# Side-chain substitutions at a nanobody interface with a nucleotidyl transferase domain

The surface covered by this binder comprised a helix, a short strand and a stretch rich in loop and aromatic residues, with charged side chains scattered among them. It belonged to the polymerase nucleotidyl transferase domain-containing protein of Arsenicibacter rosenii, and the binder was a 118-residue nanobody.

Target sequence: MHPIVEQKMASLKQLCEAHKIKSMYLFGSAVDGTFNEQRSDIDFLVRFQDGLRPEEAGQHLLTLQCELEDLFSRKVDLMIERPFRNPYFANSVEATKQMIYAA

Starting nanobody: QVQLVESGGGLVQPGGSLRLSCVDSRSISSFTIKNWYRQAPGKERELVAALLGRYRTEYADSVKGRFTISRDNAKNTVYLQMRDLKPEDTAVYYCNLEDEFYDDDDPWGQGTQVTVSS

Co-folded model of the target and the binder:
Amino acid sequence: MHPIVEQKMASLKQLCEAHKIKSMYLFGSAVDGTFNEQRSDIDFLVRFQDGLRPEEAGQHLLTLQCELEDLFSRKVDLMIERPFRNPYFANSVEATKQMIYAA
Amino acid sequence: QVQLVESGGGLVQPGGSLRLSCVDSRSISSFTIKNWYRQAPGKERELVAALLGRYRTEYADSVKGRFTISRDNAKNTVYLQMRDLKPEDTAVYYCNLEDEFYDDDDPWGQGTQVTVSS
Repeated sequence: MHPIVEQKMASLKQLCEAHKIKSMYLFGSAVDGTFNEQRSDIDFLVRFQDGLRPEEAGQHLLTLQCELEDLFSRKVDLMIERPFRNPYFANSVEATKQMIYAA
Repeated sequence: QVQLVESGGGLVQPGGSLRLSCVDSRSISSFTIKNWYRQAPGKERELVAALLGRYRTEYADSVKGRFTISRDNAKNTVYLQMRDLKPEDTAVYYCNLEDEFYDDDDPWGQGTQVTVSS
């Protein structure tokens, strides 16, 4: 896990709690050692706690996306963990993903 | 009542460019997974490009560096910019939008034909 994420873990955990996150993974360049501090986005996968309606989860996604970008002062890509159809992306995620929060 | 409408296909010479569009009457969210597939005669439909969230993109190796997927949320439109087209890119191109919370497929549109030939 790149230090830029590690240094913000306390705030990140508070955000996950506020948004009913069951688990969060970090993946991509922030894990595989290719992170460029000037240019790289930070990529997250999340699962919500059981019982959220889709409209509730959608509102949490939108708000959390903005809060993560504010926290890290850079672009953040936030996605729901799911079976991805694109095999190149699925393989990339599987090779690099690292759990950073569990409720 | 939901219908995906692909457009922008046509006949083009090798090395040419086309920009495909996909319009949905529903609002397209930044969390909807956006895919472009293609199907050549006698072949299986293959994934060509995907926009997975706000910024993350993935491409088939055969089109990397030549094709670019993008979106315009104000117009509910997903684009596929194709450059340096080759005869093997000849196919019907389909867009497909996936629900971000469930693994259900949206209905397929009718597609748009791209033909790369002299």

Residues are numbered sequentially along each chain, without an antibody numbering scheme. All structures and binding effects were computed, so experiments might show something different. Each candidate was made from the best design so far and compared with it.

## D106N

The D106N variant was predicted to bind about as well as the starting design and was not kept. Neither side chain at this CDR3 position held a steady contact with the target. Binder D103 lost its salt bridge to target R82 at no apparent cost.

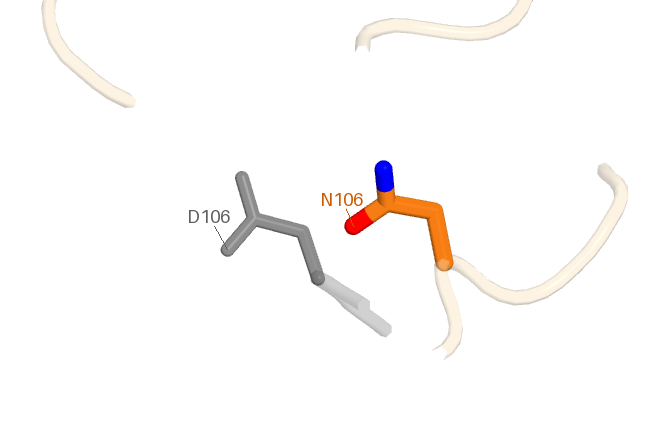
D106N is shown with the old side chain gray and the new one orange; target residues, blue in other close-ups, are too distant to be drawn. Each close-up shows one of several predicted models, with close polar atoms joined by dashes; the text goes by what most predictions agree on, which may be fewer bonds.

## E58A + E100Q + F101L + D103P

With E58A + E100Q + F101L + D103P, predicted binding stayed put, and the starting design remained. In CDR2, binder A58 met target Y88, while in CDR3, Q100 hydrogen-bonded to the backbone of target I80. The smaller L101 kept target A57 and G58 but lost P54, L61 and I80. Binder P103 gave up the salt bridge to target R82, and binder D106 gained one to target R85. Gains and losses may have cancelled.

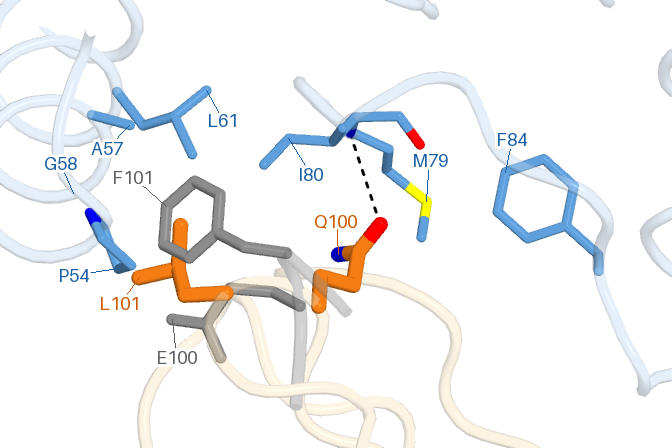
F101L and E100Q are shown with target P54, A57, G58, L61 and I80.

## E100W

As a result of E100W, predicted affinity was neither gained nor lost, and the substitution was dropped. The glutamate had only grazed target I80 and R82, whereas tryptophan lay against P54, A57, L61 and I80. However, binder F101 lost target A57 and I80, and binder Y102 lost target P54. The large ring seemed mostly to take over surface that its neighbours already covered.

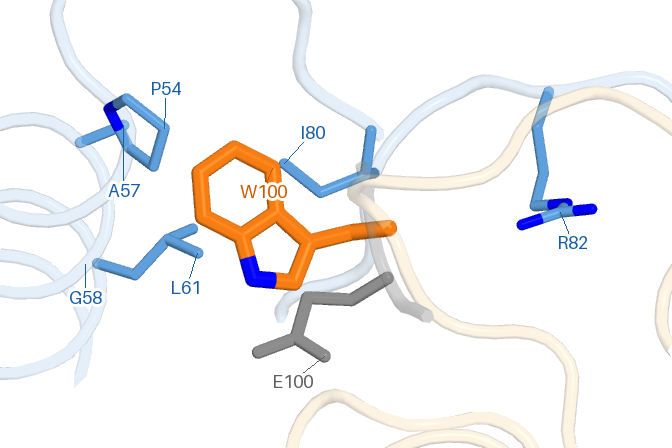
E100W is shown with target P54, A57, L61, I80 and R82.

## R56I

The R56I variant was predicted to bind far worse and was discarded. In CDR2, R56 had formed a salt bridge with target D43, made a backbone hydrogen bond to D77 and rested against F89. The variant could not be placed reliably on the target. A short, uncharged side chain probably could not replace arginine beside these two aspartates.

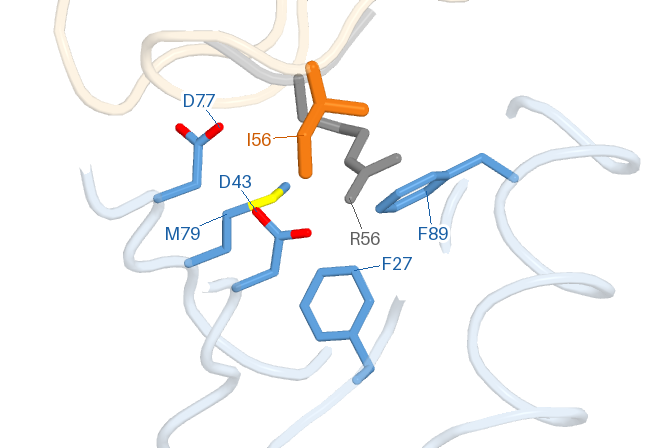
R56I is shown with target D43, D77 and F89.

## S30R + L52T + R54F + E100M

Predicted binding went up with S30R + L52T + R54F + E100M, which became the best design so far. In CDR2, F54 kept the arginine's backbone hydrogen bond to target D77 and added contacts with L62, Q65 and L78. Binder M100 settled against target I80, and binder T52 retained the leucine's contact with target F89. Position 30 in CDR1 had no steady partner before or after. Burial of more nonpolar surface was a plausible explanation, although no single substitution could be credited.

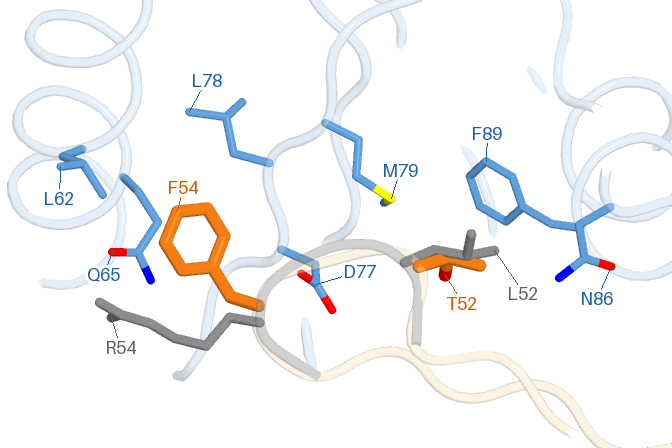
R54F and L52T are shown with target L62, Q65, D77, L78 and F89.

## E58V + D103P

As a result of E58V + D103P, predicted affinity fell, and neither was kept. Binder V58 added target Y88 to the glutamate's contact with F89. Position 103, by then without a steady partner, merely brushed target R82 as proline. Binder D106 gained a salt bridge to target R85, but binder D99 lost its backbone hydrogen bond to target R82. Proline may have constrained CDR3 unfavorably, though the two effects were not separated.

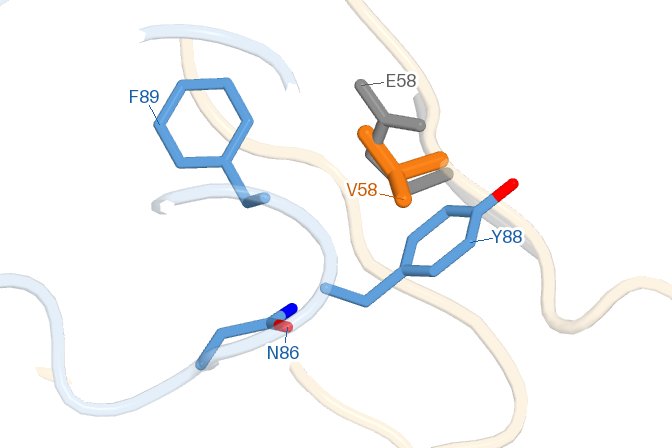
E58V is shown with target N86, Y88 and F89.

## R30I + F54R + E58A + M100E

The R30I + F54R + E58A + M100E variant was predicted to bind worse and was set aside. Binder I30 reached target L62, but R54 surrendered the ring's contacts with target L62, Q65 and L78. Binder A58 lost target F89, and E100 only skimmed target I80 and R82. Binder E98 also lost its salt bridge to target R82. Restoring two charged residues probably undid useful nonpolar packing.

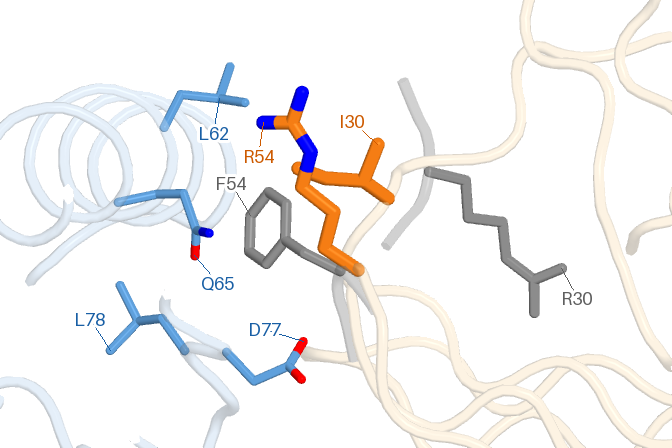
F54R and R30I are shown with target L62, Q65, D77 and L78.

## Y55G + E58V

With Y55G + E58V, predicted binding rose sharply, giving a new best design so far. In CDR2, Y55 had hydrogen-bonded to target E69 and D77 and lain along K75, V76 and D77; glycine made no steady contact. Binder F54 and R56 also lost their backbone hydrogen bonds to target D77. In exchange, binder V58 touched both target Y88 and F89, binder I33 gained target M79 and F89, and binder N35 hydrogen-bonded to target N86.

Glycine tolerates backbone angles that other residues resist, so it may have let the loop settle differently. Since E58V had also appeared in a weaker candidate, the gain plausibly depended on Y55G, which was never tested alone.

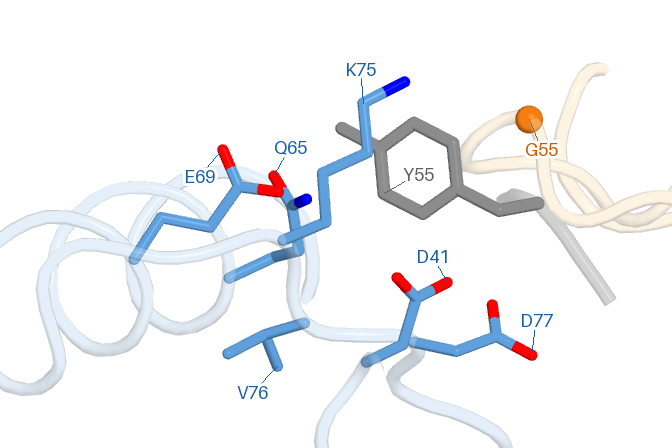
Y55G is shown with target E69, K75, V76 and D77.

## T32S

As a result of T32S, predicted affinity increased, and this became the best design so far. The substitution removed one methyl group in CDR1. Neither residue contacted the target steadily, so the contacts did not explain the gain.

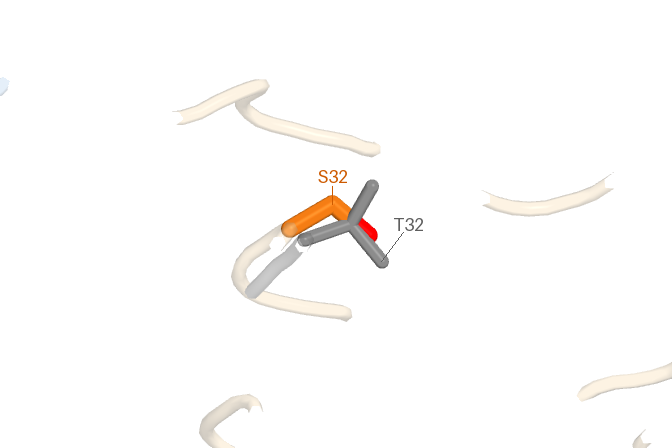
T32S is shown, with no target residue near enough to be drawn.

## F31L + F54I + F101L + D103Y

The F31L + F54I + F101L + D103Y variant was predicted to bind far worse and was rejected. In CDR1, L31 still met target G58, L61 and L62, but binder I54 kept only target Q65, losing L61, L62 and L78. Binder L101 exchanged target L61 for G58. Binder Y103 leaned on target R82, replacing a salt bridge that D103 had regained. Three smaller side chains probably covered the helix less fully, with the clearest loss of contact at position 54.

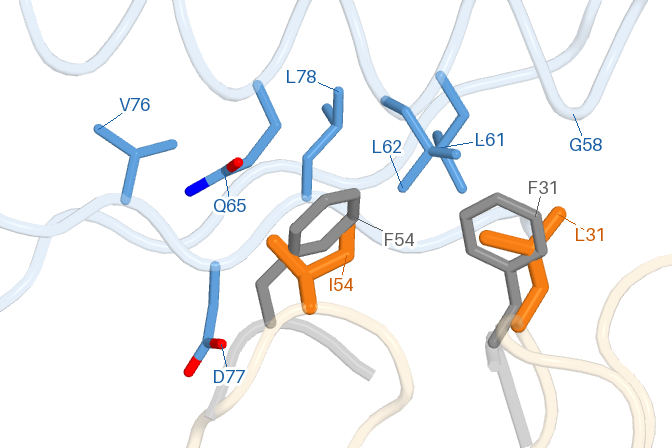
F54I and F31L are shown with target G58, L61, L62, Q65 and L78.

## I33V + D103W

Predicted binding held level with I33V + D103W, and the pair was not adopted. The shorter V33 in CDR1 kept target F89 but lost F84. Binder W103 traded the salt bridge for contacts with target E81, R82 and P83, and binder D99 recovered its backbone hydrogen bond to target R82. The salt bridge again appeared replaceable.

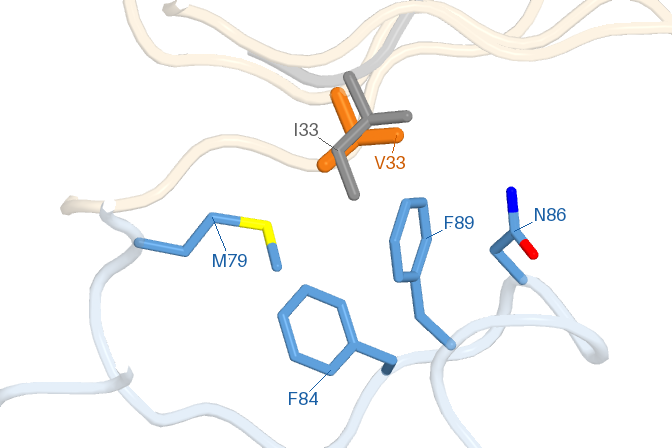
I33V is shown with target M79, F84, N86 and F89.

## F31Y + I33L + F54L + F101W

As a result of F31Y + I33L + F54L + F101W, predicted affinity dropped steeply, and the candidate was discarded. No dependable bound arrangement emerged. All three phenylalanines had touched target L61, while binder I33 had met target F84 and F89. Adding a hydroxyl, removing a ring and enlarging another may together have spoiled the fit around the helix, but the cause could not be assigned.

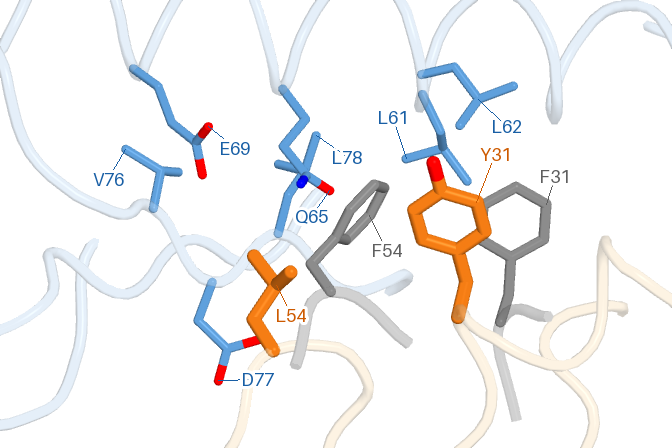
F54L and F31Y are shown with target L61, L62, Q65 and L78.

## F54R

The F54R variant was predicted to bind far worse, so phenylalanine stayed. Arginine retained target Q65 but lost L61, L62 and L78, and binder T52 no longer rested against target D77. This single substitution isolated the importance of position 54. The leucine-rich patch apparently suited a broad nonpolar ring better than a flexible, charged chain.

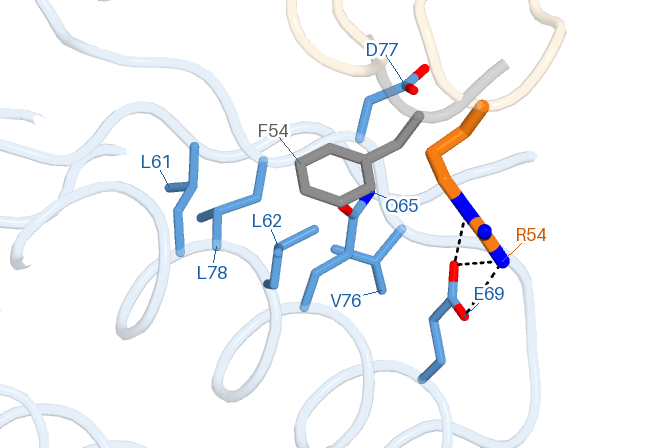
F54R is shown with target L61, L62, Q65 and L78.

## V58F

Predicted binding went down with V58F, and valine was retained. Binder V58 had touched both target Y88 and F89, whereas phenylalanine met only Y88. The ring was probably too bulky to sit against both aromatic residues at once.

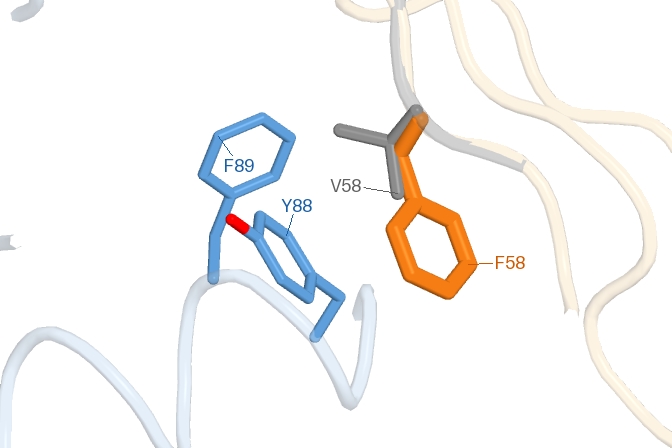
V58F is shown with target Y88 and F89.

## I33L + Y102D

As a result of I33L + Y102D, predicted affinity was essentially unchanged, and neither was carried forward. Binder L33 added target M79 and N86 to the existing contacts with F84 and F89. In CDR3, D102 lost the tyrosine's contact with target P54 but made a backbone hydrogen bond to R82, as did binder D99. The wider set of contacts brought no net benefit.

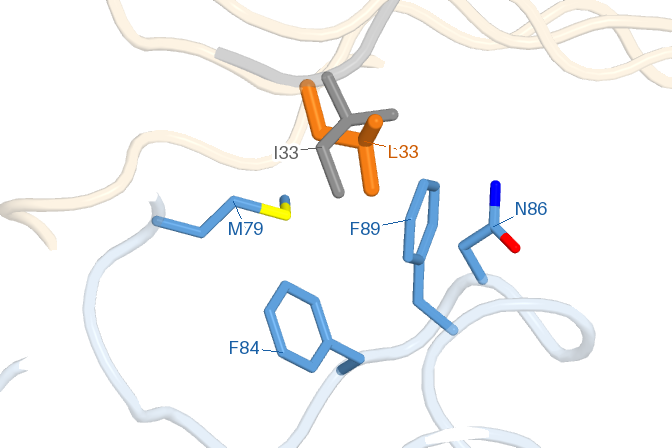
I33L is shown with target M79, F84, N86 and F89.

## T52D

The T52D variant was predicted to bind far worse and was not kept. Binder T52 had hydrogen-bonded to target D77 and nestled against both it and F89. The variant's position on the target was uncertain. Leucine and threonine had both been accommodated here, suggesting that the trouble was a negative charge beside target D77 and a nonpolar ring.

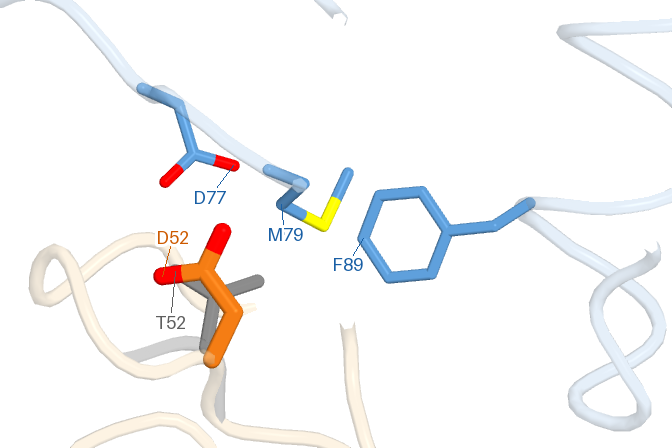
T52D is shown laid onto the earlier design's pose, with target D77, M79 and F89.

## The final design and what the target favored

The best design overall was the one reached with T32S, carrying S30R + T32S + L52T + R54F + Y55G + E58V + E100M. It was predicted to bind far better than the start, with a confidently modelled interface.

Final nanobody: QVQLVESGGGLVQPGGSLRLSCVDSRSISRFSIKNWYRQAPGKERELVAALTGFGRTVYADSVKGRFTISRDNAKNTVYLQMRDLKPEDTAVYYCNLEDMFYDDDDPWGQGTQVTVSS

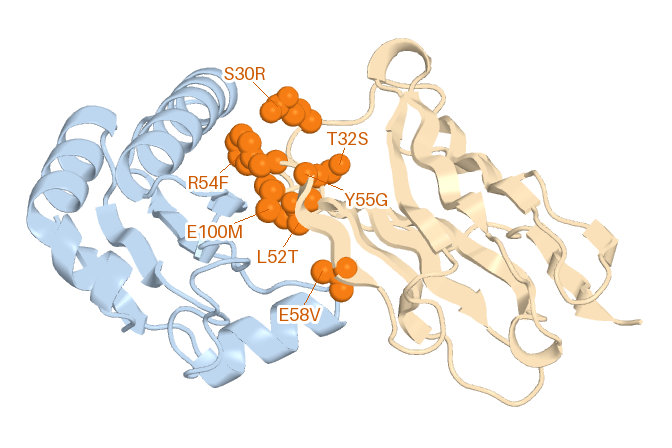
The final complex is shown with the target pale blue, the binder pale orange and the side chains that differ from the start as orange spheres.

The predictions favored nonpolar cover for the target's helix and adjoining strand. Phenylalanine at binder position 54, against target L61, L62, Q65 and L78, had the clearest support. Binder F31 and F101 flanked it on the helix and M100 covered target M79, I80 and F84, although their individual contributions were not isolated.

Near target D43 and D77, the predictions favored arginine at binder position 56 and an uncharged residue such as threonine at 52. Target Y88 and F89 suited a compact valine at 58, adopted together with glycine at 55. An aliphatic residue at binder position 33 met target F84 and F89, and serine was preferred at 32 for reasons unknown. Binder E98 paired with target R82, while the salt bridge from binder D103 seemed dispensable.

The changes to avoid, by these predictions, were arginine at binder position 54, isoleucine at 56, aspartate at 52, a bulky ring at 58, and replacement of the three helix-facing phenylalanines at once.